# Fitting a helical minibinder to ribonuclease P protein component 1

How do we cover a greasy patch of protein while satisfying the polar groups around it? Our target, ribonuclease P protein component 1, poses just that problem. Its strands display valine and isoleucine among acidic and basic side chains, and any polar group we bury needs a partner to replace water.

The target sequence: MTLTAQNLVRHELTGMEVEVVISKDPNKIGIKGVVVEESKNLLTIKTSKNETKIPKKECVFRFKLGGQKIDINGEKLVGRPEDRIKR

Our starting minibinder, of 93 residues: HPNFSVEEVDRILAELLARFKQGFAEATTNAEKADEAARQLAEYASIARYFMAEKIESGEIKSRKQFERLVKKFVRALEKFHDDMVEDLRAAQ

The two are predicted to dock like this:
């Protein structure tokens, strides 16, 4: 599947490789791992060392799947996949 | 008595974006692709600017040293975006 901003907004994010590339909290910049859980407002990212919960709207995320990558403003990802699909 | 400001952030980002635009122009002869990369990075710089300004205006940043650390983290993030975009432009030649 070709990874695009449009696909990402309408797609569940669990299982995707992710990096926080801009964040309201500068200590969260560079957090990298796999999305293990998603809620309306948070991504839970499992890094090599821990799990951390990252507010979606406070970040720009880089997602990777199958060698493809896309950067997206996390405000566009607020909401559960089933709700984002209906928008 | 802070000796830092949002105006200084704006000057830093303006200089950074000008340098980034030059880097895109050097990476490709395709002006349209270089312009699109510059616009995208400017959007990310605007987001970074908003976050830095919010921390400065709220009083969270209390010293020149804290200000410099804040700016350094965001500038490094923008530099990484730029480097990745330059690599993409070069690979597309």
């Amino acid at each position: 599947m070709t990874l695009t901003a449009q696909n990402l907004v309408r797609h569940e994010l669990t299982g995707m490789e992710v990096e926080v590339v801009i964040s309201k909290d500068p200590n969260k910049i560079g957090i990298k791992g796999v999305v293990v859980e998603e809620s309306k407002n948070l991504l839970t990212i499992k890094t090599s060392k821990n799990e951390t919960k990252i507010p979606k709207k406070e970040c720009v995320f880089r997602f990777k799947l199958g060698g493809q990558k896309i950067d997206i403003n996390g405000e566009k990802l607020v909401g559960r996949p089933e709700d984002r699909i209906k928008r | 008595h802070p000796n830092f400001s949002v105006e200084e952030v704006d000057r830093i980002l303006a200089e950074l974006l000008a340098r980034f635009k030059q880097g895109f122009a050097e990476a490709t002869t395709n002006a349209e692709k270089a312009d699109e990369a510059a616009r995208q990075l400017a959007e990310y710089a605007s987001i970074a600017r908003y976050f830095m300004a919010e921390k400065i205006e709220s009083g969270e940043i209390k010293s020149r040293k804290q200000f410099e650390r804040l700016v350094k983290k965001f500038v490094r993030a923008l530099e990484k975006f730029h480097d990745d975009m330059v690599e993409d432009l070069r690979a597309a030649q």

The binder meets the target with its second and third helices. All the structures and outcomes here are computed predictions rather than measurements. Each step makes one change to the binder and compares it with the parent, the best design so far.

## 1. F74Y

We begin on helix 3, where F74 rests against target S23, P26 and I29. Judged against the parent, F74Y confers improved predicted binding, and we keep it. Tyrosine still touches target P26 and I29, and hydrogen bonds to the backbone of S23 and K24. Its hydroxyl probably satisfies polar groups that phenylalanine cannot.

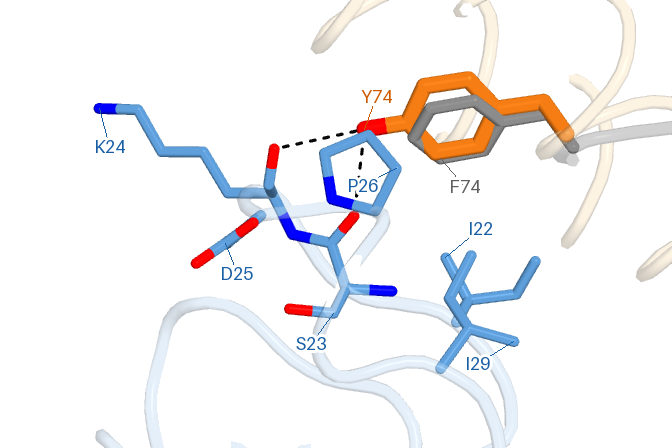
F74Y, with the old side chain gray, the new one orange, and target residues, including S23, K24, P26 and I29, blue. These views use one predicted model apiece and draw its polar contacts as dashes; only those that persist from model to model count as bonds in the text.

## 2. Y50R

On helix 2, Y50 has no settled contact with the target. The predicted outcome of Y50R is an improvement, so arginine stays. It forms a salt bridge with target E75, suggesting that a long, positive side chain recruits a partner tyrosine leaves unused.

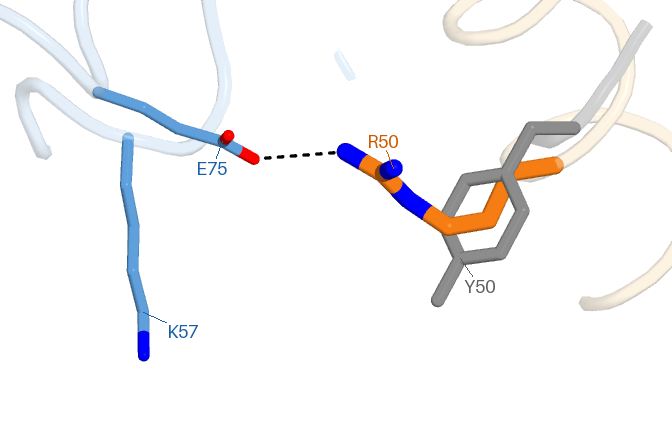
Y50R with target K57 and E75.

## 3. Y44M

Y44, on helix 2, touches target V60 and D71 and hydrogen bonds to the latter's backbone. Following Y44M, the binder is expected to bind more strongly, and this becomes the parent. Methionine retains only target V60, and binder I47 loses target N73. A flexible chain may fit more comfortably, but the contacts alone don't explain the gain.

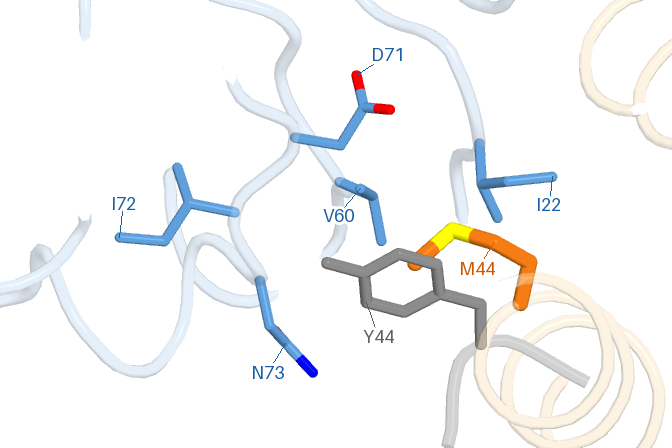
Y44M with target V60, D71 and N73.

## 4. F51D

F51 extends from helix 2 across target I22, S23, K24 and E58. F51D appears highly detrimental to predicted binding, so we keep phenylalanine. Aspartate touches only target K24. Binder I47 and Y74 find new contacts, but R50 loses its salt bridge and K55 its backbone hydrogen bond. The ring seems to position its neighbors too.

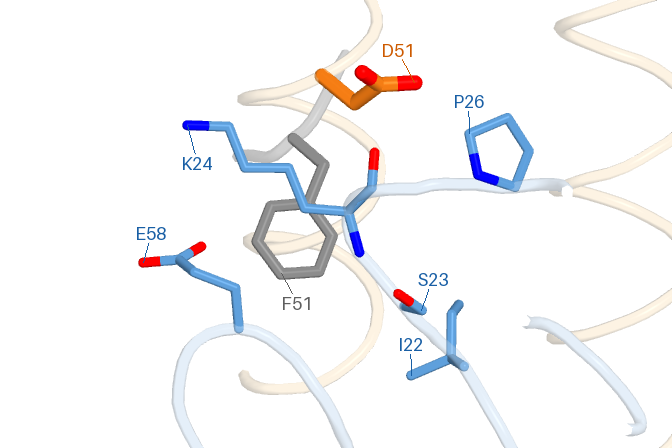
F51D with target I22, S23, K24 and E58.

## 5. L78E

L78, on helix 3, just grazes target I22. Compared with the parent, L78E confers diminished binding in the model, and we set it aside. Glutamate makes the same marginal contact, so the cost may come from placing a charge in nonpolar surroundings.

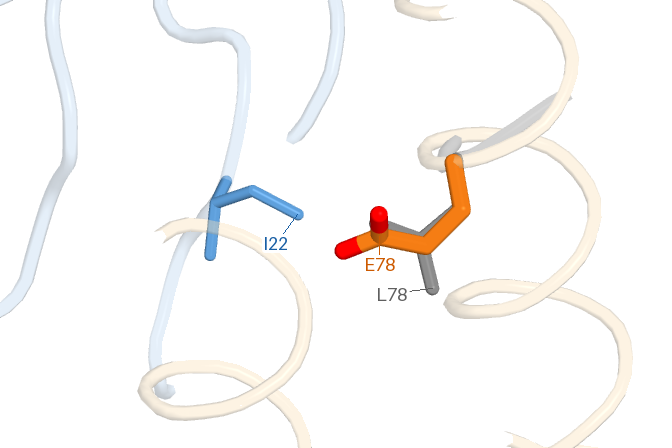
L78E beside target I22.

## 6. K73M

K73, on helix 3, lies against target P26 and hydrogen bonds to N27. The computed outcome of K73M is essentially unchanged binding, and the parent stands. Methionine keeps the proline contact without the hydrogen bond, which suggests that bond adds little.

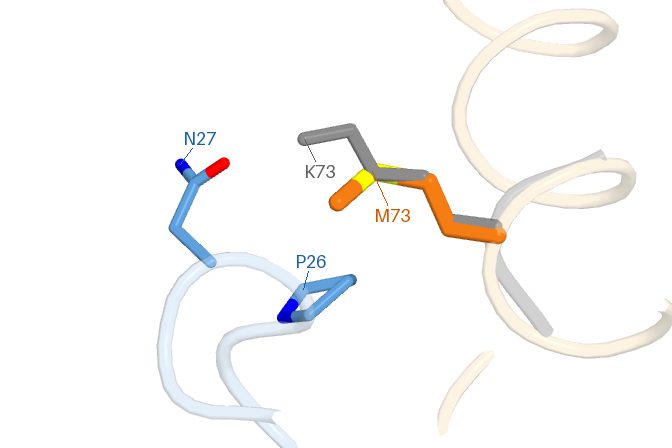
K73M with target P26 and N27.

## 7. A77M

One turn along, A77 touches target I29. Following A77M, the binder is predicted to bind far more weakly, so alanine stays. Methionine reaches target V21 and I22 as well as I29, but these extra contacts probably reflect crowding where a methyl group fits well.

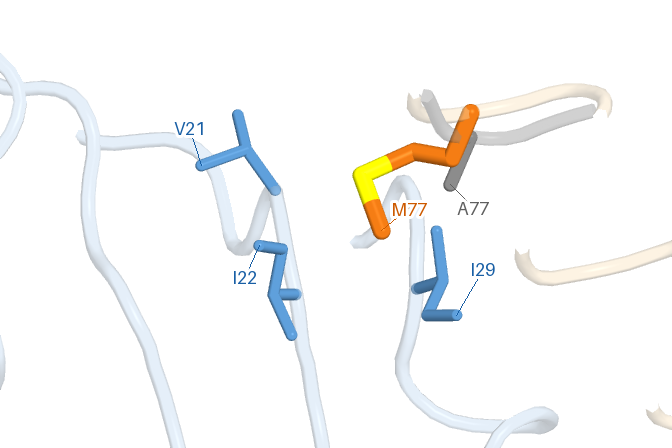
A77M with target V21, I22 and I29.

## 8. F51K

We return to F51 and its contacts with target I22, S23, K24 and E58. F51K appears severely detrimental to modelled binding and is dropped. The binder cannot be placed reliably, leaving no contacts to interpret. Presumably lysine is a poor substitute for a broad, nonpolar ring.

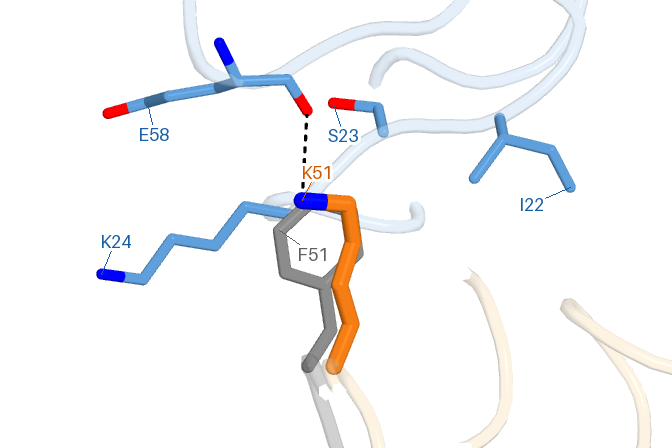
The site of F51K, with target I22, S23, K24 and E58.

## 9. F51E

Now glutamate replaces that same ring, over the same target patch. Judged against the parent, F51E confers greatly diminished predicted binding, and we keep F51. Again the binder's placement is uncertain. Since both charges fare badly, the likely need here is hydrophobic bulk.

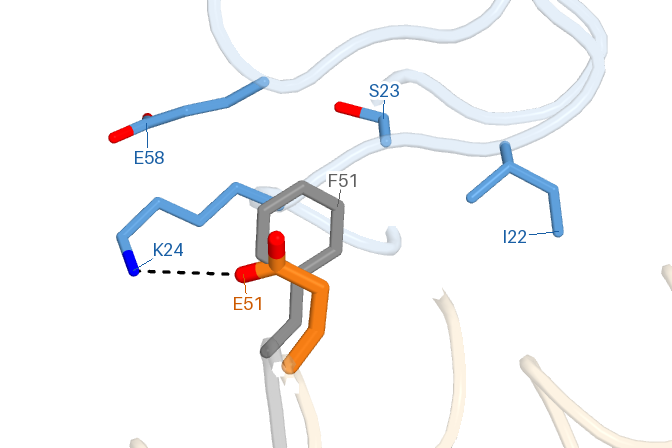
The site of F51E, with target I22, S23, K24 and E58.

## 10. K73G

Next we remove the side chain of K73, which meets target P26 and N27. The predicted outcome of K73G is a loss, so lysine remains. Glycine makes no lasting contact, and binder Y74 loses target I29, although binder I47 gains target N73. Given methionine's tolerance, covering the proline may matter more than charge. Glycine may also loosen the helix.

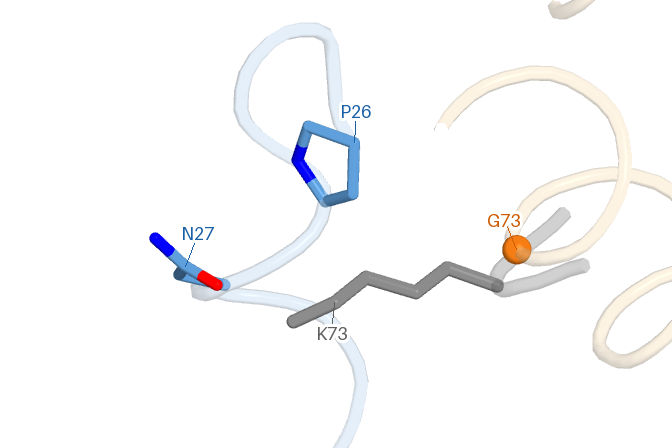
K73G with target P26 and N27.

## 11. R50Y

R50 pairs with target E75, and here we restore the original tyrosine. Following R50Y, the binder is expected to bind much more weakly, so we retain arginine. No dependable bound arrangement emerges, but the direction agrees with step 2 and supports a role for the salt bridge.

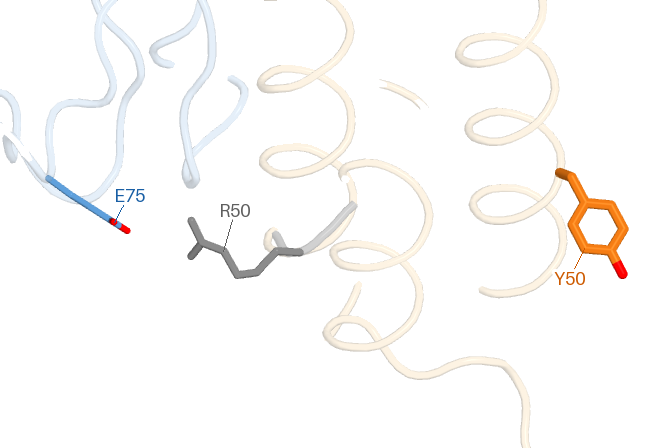
R50Y laid onto the parent's pose, with target E75.

## 12. F81L

In the current parent, F81 on helix 3 leans on target D71. F81L appears beneficial to predicted binding, and we carry it forward. Leucine settles against target V21 and I22, while binder I47 regains target N73. The smaller, branched chain probably fits these nonpolar strand residues better.

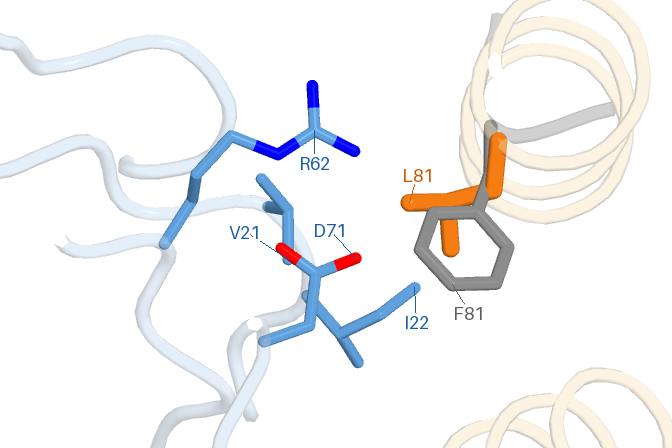
F81L with target V21, I22, R62 and D71.

## 13. L78Y

Back to L78, which only brushes target I22. Relative to the parent, L78Y confers sharply diminished computed binding and is discarded. Tyrosine makes fuller contact with target I22, and binder L70 reaches target P26, so the contacts don't explain the loss. Considering glutamate too, leucine may suit the binder's own packing in both size and polarity.

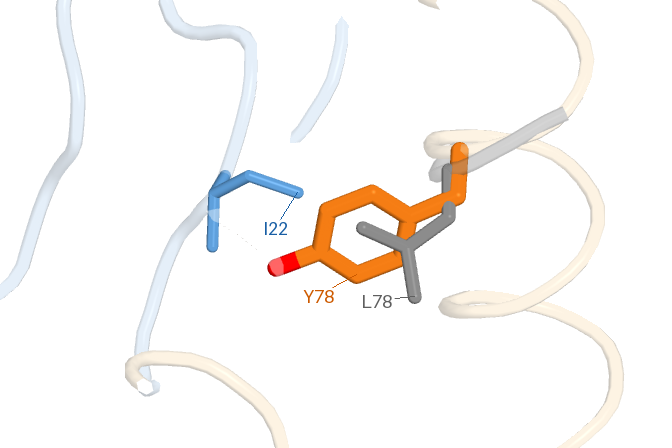
L78Y beside target I22.

## 14. I47S

I47, on helix 2, sits against target V60 and N73. The modelled outcome of I47S is weaker engagement, so isoleucine stays. Serine hydrogen bonds to target N73, binder E43 forms a salt bridge with target K76, and binder L78 meets target I22. These gains apparently cannot repay the lost hydrophobic contact with valine.

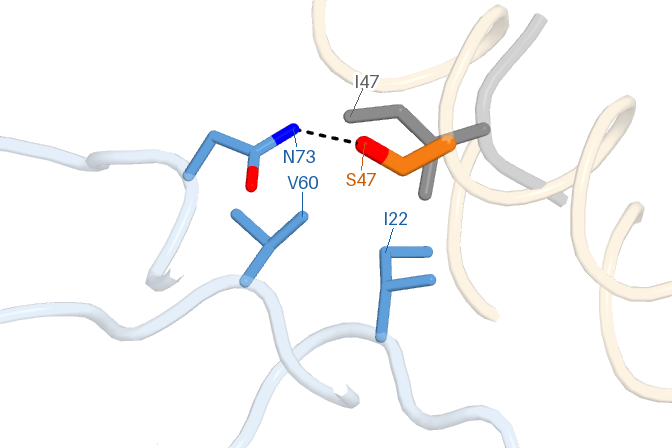
I47S with target I22, V60 and N73.

## 15. K55I

From helix 2, K55 donates a hydrogen bond to the backbone of target K24. Following K55I, predicted binding is far weaker, and the parent stands. Isoleucine finds no stable contact, and the binder shifts on the target. The hydrogen bond may help hold it against this loop.

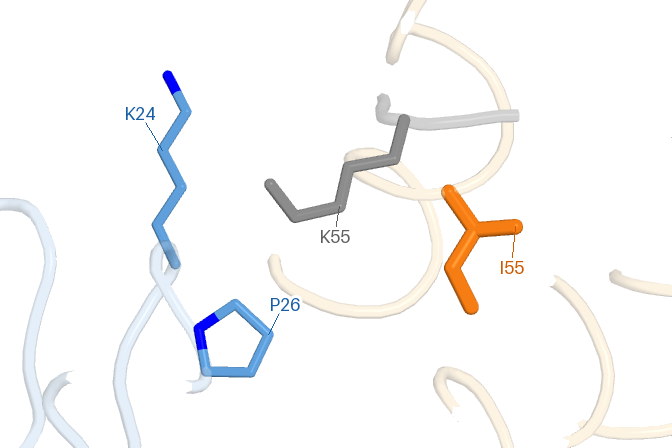
K55I with target K24 and P26.

## 16. K55R

Now arginine replaces K55, the partner of target K24's backbone. K55R appears inconsequential for predicted binding, so we stay with lysine. Arginine preserves the hydrogen bond and also touches target P26. Taken with isoleucine, this suggests that a long, positive donor is what counts.

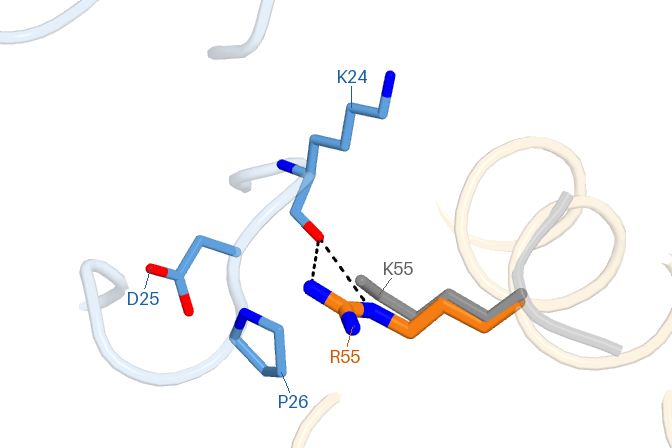
K55R with target K24, D25 and P26.

## 17. I47P

We revisit I47, resting on target V60 and N73. Judged against the parent, I47P confers diminished predicted binding and is not kept. Proline holds target V60 but loses N73. Binder L78 gains target I22, while binder Y74 loses target I29. Like serine, proline probably covers this surface less well, and it may strain the helix.

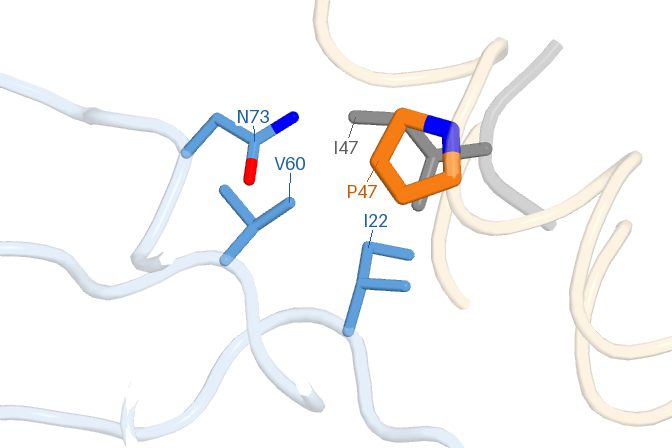
I47P with target I22, V60 and N73.

## What this target wants

The best design combines F74Y, Y50R, Y44M and F81L, and its predicted binding is far better than the start's, with a confidently modelled interface.

Its sequence: HPNFSVEEVDRILAELLARFKQGFAEATTNAEKADEAARQLAEMASIARRFMAEKIESGEIKSRKQFERLVKKYVRALEKLHDDMVEDLRAAQ

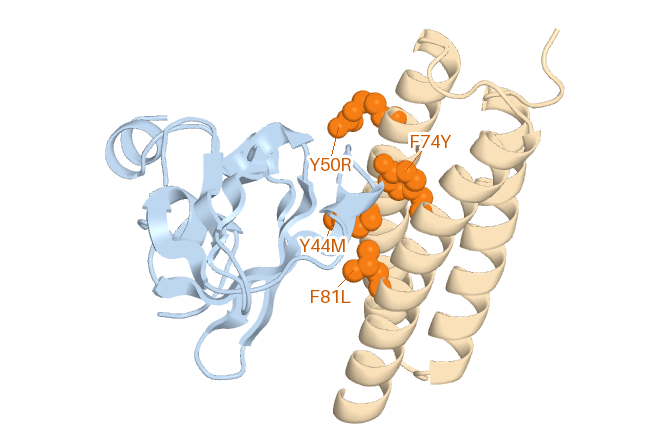
The final complex, with the target pale blue, the binder pale orange, and side chains that differ from the start as orange spheres.

The predictions favor a hydrophobic center of well-fitted side chains. Binder F51 spreads its ring over target I22 through K24, M44 and I47 cover target V60, and L81 meets target V21 and I22. Binder position 77 does better small, 78 as leucine, and 73 with a chain long enough to reach target P26.

Around that center, they favor specific polar partners: tyrosine at binder position 74 and lysine or arginine at 55 for the target's backbone around K24, and arginine at binder position 50 for target E75.

In the binder, they disfavor charge at 51, extra bulk at 77, glutamate or tyrosine at 78, serine or proline at 47, glycine at 73, and loss of the donor at 55. On this surface, fit appears to matter more than added contact.